Design review of an antibody Fv against a Pseudomonadota phosphopantetheine-binding protein

Target phosphopantetheine-binding protein: MNTELAQILGDILSVDRPLDGSESLSILGLDSLSVIRLVVKIEEDLHIRFPEEALQASTFLTVDSLSAVVSDLVKDAGI

Starting Fv, numbered sequentially along each chain: VH: QVQLVQSGAEVKKPGASVKVSCKASGYNLTDYDINWVRQAPGQGLEWMGLIFPKLLLINYAQKLQGRVTMTTDTSTSTAYMELRSLRSDDTAVYYCARQDESETLKYWGQGTLVTVSS VL: DIQMTQSPSSLSASVGDRVTITCKASQNIRNYLGWYQQKPGKAPKRLIYSASSLESGVPSRFSGSGSGTEFTLTISNLQPEDFATYYCQQALRSPRTFGQGTKLEIK

Every structure and effect described here came from computational prediction, and none was measured.

The first mutant was VH E103L + VL R93S + VL R96I. VH E103, in CDR-H3, lay against target R37, while in CDR-L3, VL R93 formed a salt bridge with target D31 and VL R96 rested on target L33. This mutant's predicted hold on the target was weaker than the starting design's. It had no reliable pose, and the loss could not be assigned to any one edit.

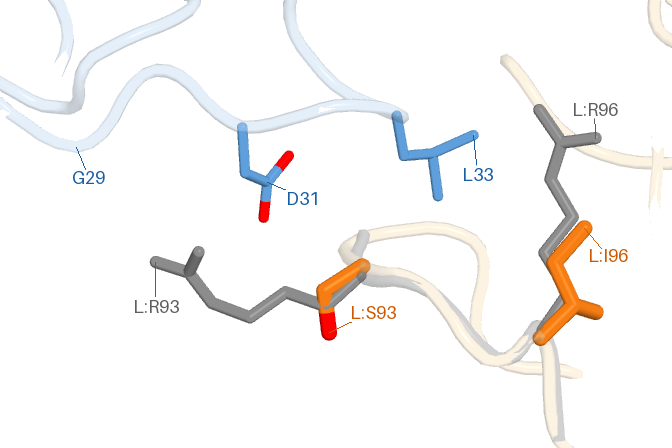
VL R93S + VL R96I laid onto the starting pose near target G29, D31 and L33, with old side chains gray, new ones orange and target residues blue. These views use one predicted model apiece and draw its polar contacts as dashes; some don't hold up in repeat predictions, and the text doesn't count them.

VH L57I + VH E103L + VL R96I left VL R93 in place and altered a CDR-H2 leucine that touched target S32 and I36, along with the same neighbors of target R37 and L33. The combination was predicted to be detrimental to binding. The model again could not place the binder with confidence, so keeping VL R93 was not enough to rescue the other edits.

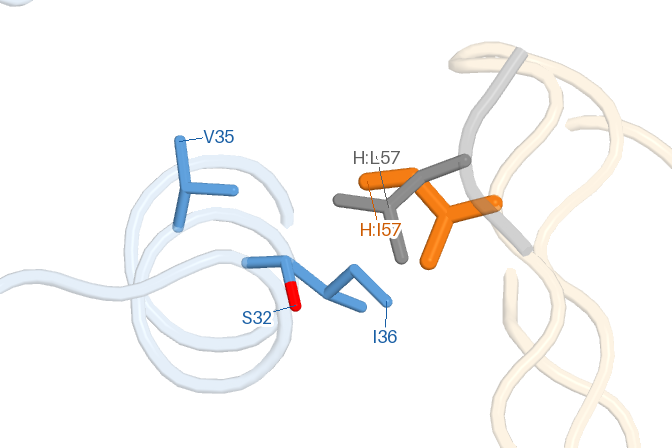
VH L57I beside target S32, V35 and I36.

VL R96I alone replaced the arginine resting on target L33. Relative to the starting design, still the incumbent, it was predicted to bind about the same. The isoleucine only grazed target L33, while VH D33 settled against target I36. The arginine therefore seemed dispensable, but the edit was not kept at this stage.

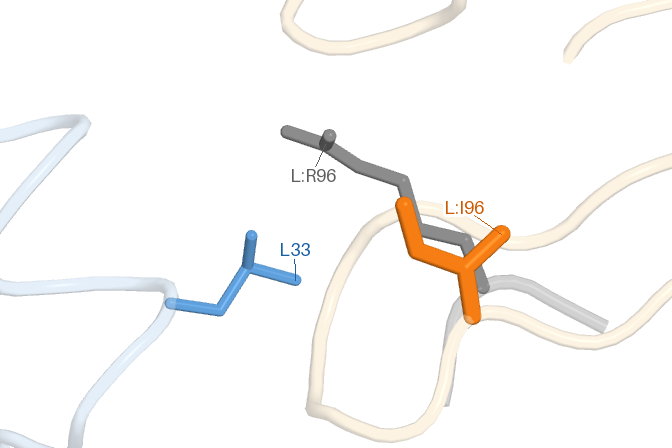
VL R96I beside target L33.

VH D33A + VL L92D + VL R96I combined that edit with changes to two marginal contacts. VH D33, in CDR-H1, had brushed target L33 and I36, and VL L92, in CDR-L3, had brushed target L33 and R37. The edits yielded a tighter predicted binder, which became the incumbent. VL D92 made a backbone hydrogen bond to target R37, VH A33 stayed at the edge of target I36, and VL I96 had no lasting contact. The salt bridges from VL R30 to target D11 and from VL R93 to target D31 disappeared, as did the packing of VL Y32 on target R37. Removing charges from beside a hydrophobic patch and adding an acid near an arginine may both have helped, though neither new edit was tested alone.

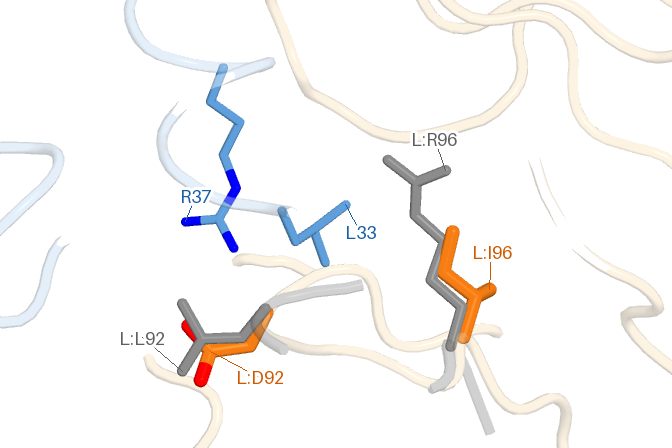
VL L92D + VL R96I near target L33 and R37.

VH L57I + VH Q99S changed the leucine on target S32 and I36 and a CDR-H3 glutamine that skimmed target I36 and V40. The modelled hold on the target was stronger, and both edits were carried forward. VH I57 kept the leucine's partners, and VH S99 made no consistent contact. VH E101 now reached target K41, and VL Y32 returned to target R37. The smaller serine may have let neighboring loops settle, but its share could not be separated from the isoleucine's.

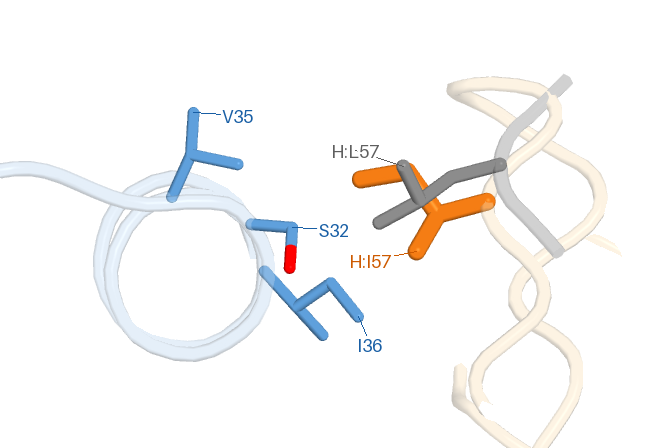
VH L57I with target S32, V35 and I36.

VH L55R + VL R30F altered both flanks of the interface. VH L55, in CDR-H2, lay on target V35 and L55. VL R30, in CDR-L1, hydrogen-bonded to target S14 and the backbone of target D11 and I12, although it sat near the like charge of target R37. The pair was predicted to be highly detrimental relative to the incumbent, and no dependable pose emerged. Either putting a charge on a hydrophobic surface or removing a hydrogen-bond donor could have been responsible.

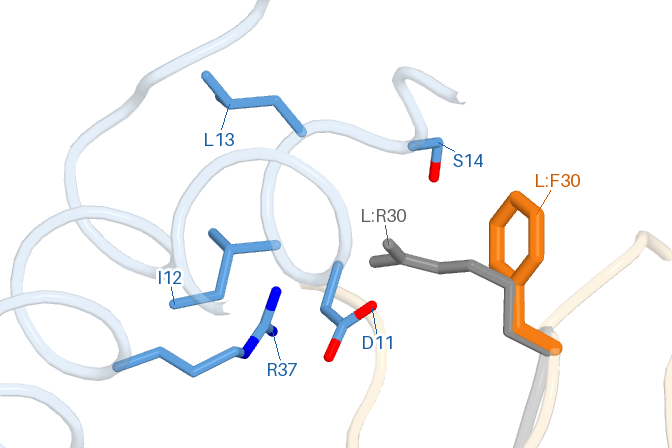
VL R30F laid onto the incumbent's pose near target D11, I12, S14 and R37.

VH Y32E replaced a CDR-H1 tyrosine that covered target V40 and E44 and hydrogen-bonded to the latter. Relative to the incumbent, it was expected to bind far worse. Its placement was uncertain, but the chemistry suggested a cause: glutamate gave up the ring and the hydroxyl donor and brought a negative charge toward target E44.

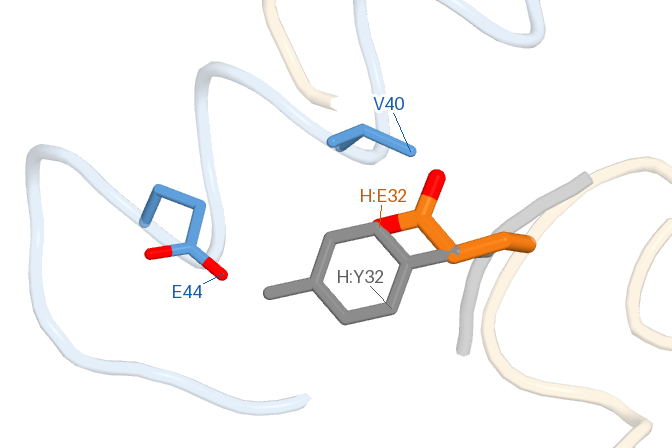
VH Y32E near target V40 and E44.

VH Y32P put an uncharged residue in place of the same tyrosine on target V40 and E44. It yielded a much looser predicted binder. Proline made no sustained contact, VH F52 lost target V40, and VH D31 lost a salt bridge with target R49. Proline may have distorted the loop, but the two substitutions together suggested that the tyrosine's packing and hydrogen bond mattered.

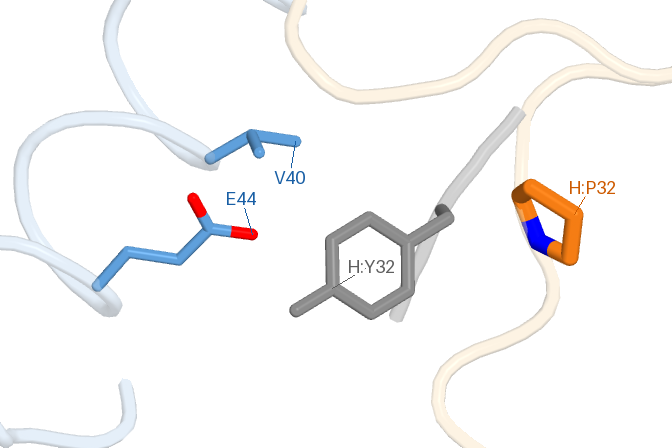
VH Y32P near target V40 and E44.

VH L50A + VL S94D changed a CDR-H2 leucine that lightly touched target L33 and I36 and a CDR-L3 serine at the edge of target L33. The computed hold on the target was far weaker, with no trustworthy pose. Such faint contacts did not explain so large a loss. Alanine might have undermined the surrounding loops, or aspartate might have been poorly tolerated beside target L33.

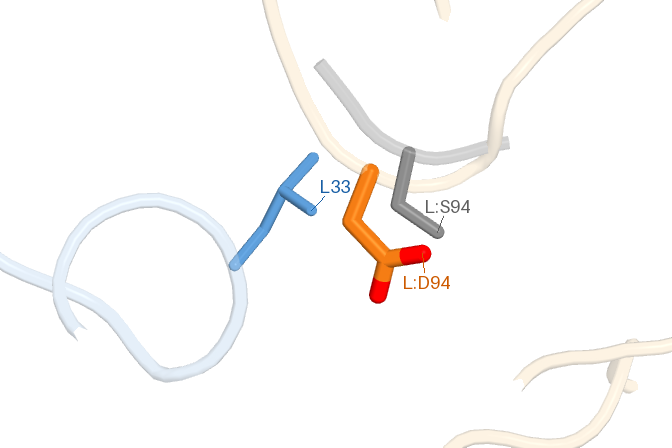
VL S94D beside target L33.

VH K54F + VH E103G replaced two charged residues. VH K54, in CDR-H2, lay against target E43 and L55 and formed a salt bridge with target E43. VH E103 rested on target R37 and hydrogen-bonded to its backbone. The pair was predicted to be severely detrimental, and the model found no convincing arrangement. Phenylalanine could not supply the salt bridge and glycine offered no side chain for packing, so either could have contributed.

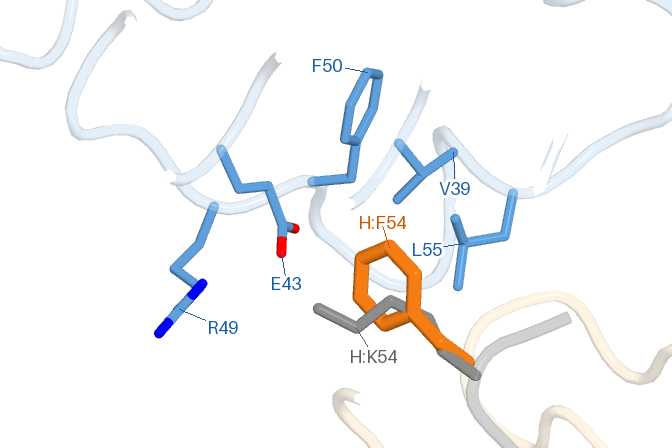
VH K54F near target V39, E43, R49 and L55.

VH E103L was then tested alone, replacing the glutamate on target R37. Relative to the incumbent, it was predicted to bind far better, and it was adopted. Leucine gave up the hydrogen bond but spanned target L33, I36 and R37. VH L55 gained target F60 and VL S94 closed on target L33, while VH E101 eased off target E44 and VL R30 packed less against target S14. A nonpolar side chain probably suited this largely hydrophobic stretch of helix better than an acid did.

The benefit appeared to depend on context. This design contained all the edits of the unfavorable VH L57I + VH E103L + VL R96I mutant and differed from it only by VH D33A + VH Q99S + VL L92D. One or more of those presumably allowed the leucine to fit.

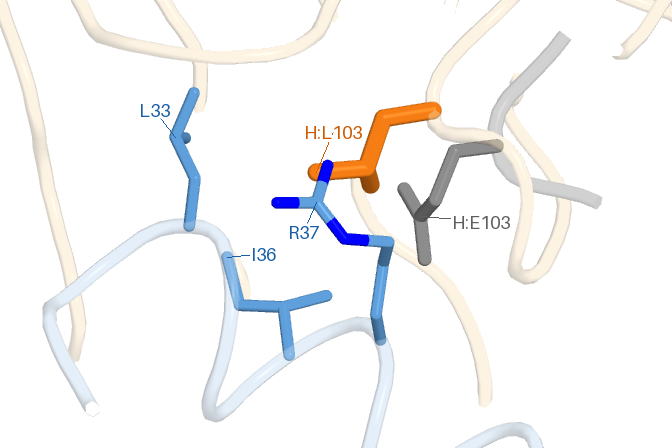
VH E103L with target L33, I36 and R37.

VH K54R kept the positive charge of the lysine that paired with target E43, touched target L55 and sat near target R49. It yielded a looser predicted binder, and the incumbent stood. Arginine preserved the salt bridge and the contact with target L55, but the neighbors shifted. VH L55 gained target I36 and V39 and VH I57 gained target S32, while VH F52 lost target V39 and VH Y32 packed less on target E44. The larger side chain may have disturbed the aromatic contacts, suggesting that charge alone was insufficient here.

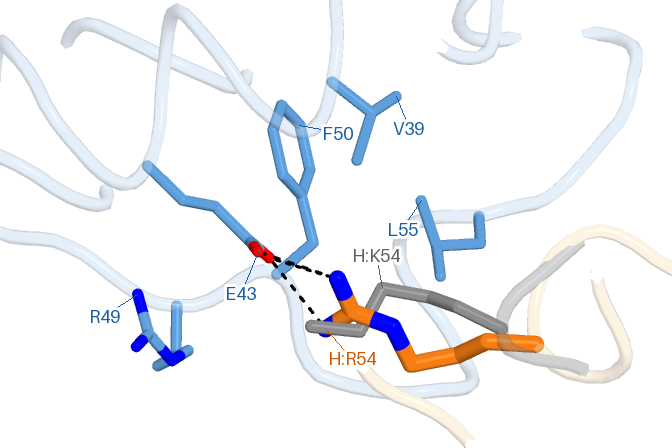
VH K54R near target V39, E43, R49 and L55.

VL D92W replaced the aspartate that made a backbone hydrogen bond to target R37. In this mutant the predicted hold was much weaker. Tryptophan kept that bond and added packing on target I12 and R37, and CDR-H2 gained contacts with target V35 and I36. However, VH Y32 lost target V40 and its hydrogen bond to target E44. The bulky ring may have shifted the binder at the tyrosine's expense, and losing the acid near target R37 may have added to the cost.

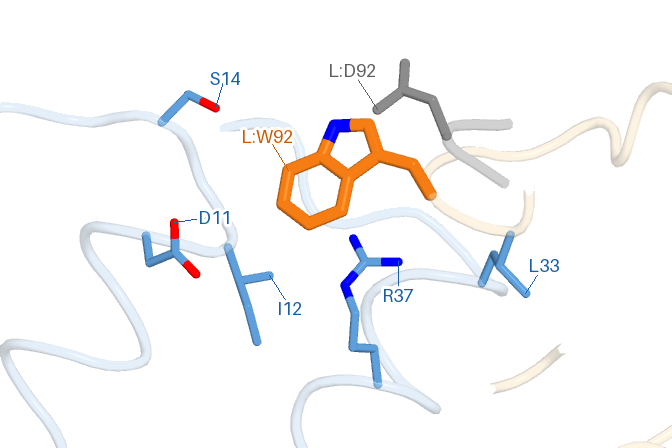
VL D92W near target D11, I12, S14, L33 and R37.

VH L55T + VH N59Y changed two CDR-H2 residues, the leucine on target V35, L55 and F60 and an asparagine hydrogen-bonded to target S32. The pair was expected to be detrimental relative to the incumbent. Threonine retained only target L55, tyrosine traded the hydrogen bond for packing on target S32 and L33, and VH I57 picked up target S32 and V35. Reduced hydrophobic coverage at VH position 55 was a plausible cause, although it was not isolated.

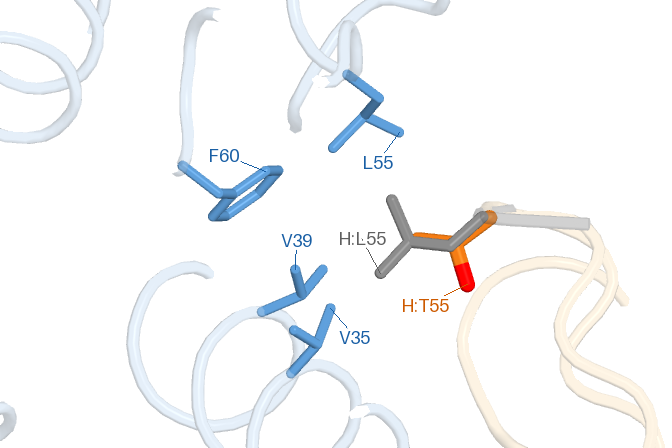
VH L55T near target V35, V39, L55 and F60.

VH I57N + VH N59L swapped the polar and nonpolar character of the isoleucine on target I36 and the asparagine bonded to target S32. It was predicted to bind about as well as the incumbent and was not adopted. VH N57 still touched target I36 and hydrogen-bonded to the backbone of target S32, while VH L59 lay on target S32 and L33. VH L103 lost target I36 and VL S94 lost target L33, but VH L55 gained target V39 and VL R30 bonded to the backbone of target D11. The gains and losses apparently balanced.

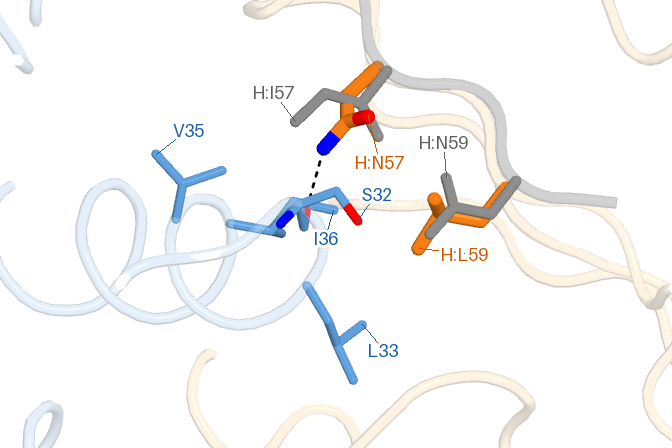
VH I57N + VH N59L near target S32, L33, V35 and I36.

The best design overall carried VH D33A + VH L57I + VH Q99S + VH E103L + VL L92D + VL R96I. It had a confidently modelled interface and was predicted to bind far better than the starting Fv.

Its sequence: VH: QVQLVQSGAEVKKPGASVKVSCKASGYNLTDYAINWVRQAPGQGLEWMGLIFPKLLIINYAQKLQGRVTMTTDTSTSTAYMELRSLRSDDTAVYYCARSDESLTLKYWGQGTLVTVSS VL: DIQMTQSPSSLSASVGDRVTITCKASQNIRNYLGWYQQKPGKAPKRLIYSASSLESGVPSRFSGSGSGTEFTLTISNLQPEDFATYYCQQADRSPITFGQGTKLEIK

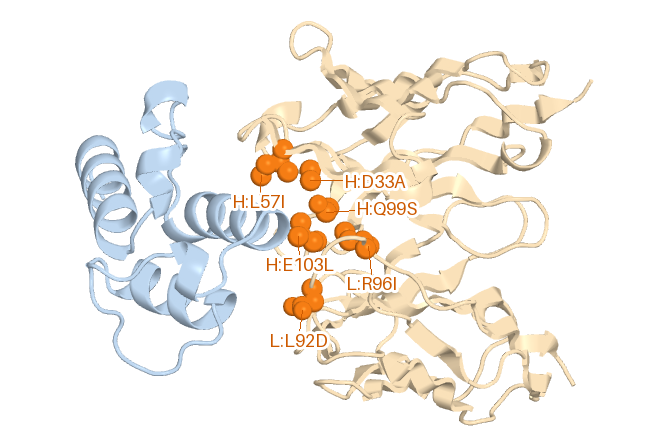
The final complex, with the target pale blue, the binder pale orange and side chains that differ from the start shown as orange spheres.

The predictions favored nonpolar coverage of the target helix carrying L33, I36, V39 and V40, with polar contacts around it. The clearest single gain came from leucine at VH 103, though only in a background carrying VH A33, VH S99 and VL D92. Tyrosine at VH 32 was preferred over target V40 and E44, and lysine over arginine at VH 54 opposite target E43. The best design also kept VH F52 and VH L55 on the hydrophobic surface, VL R30 bonding to target I12 and S14, and backbone hydrogen bonds from VL A91 and VL D92 to target R37. VL 96 did not need arginine, and VH 57 and 59 tolerated an exchange of polar and nonpolar roles.

The predictions argued against replacing VH Y32 or putting tryptophan at VL 92 and, less certainly, against new charges beside target L33 or V35 and a smaller residue at VH 55. Added contacts did not pay off when the packing of VH Y32 on the target was weakened.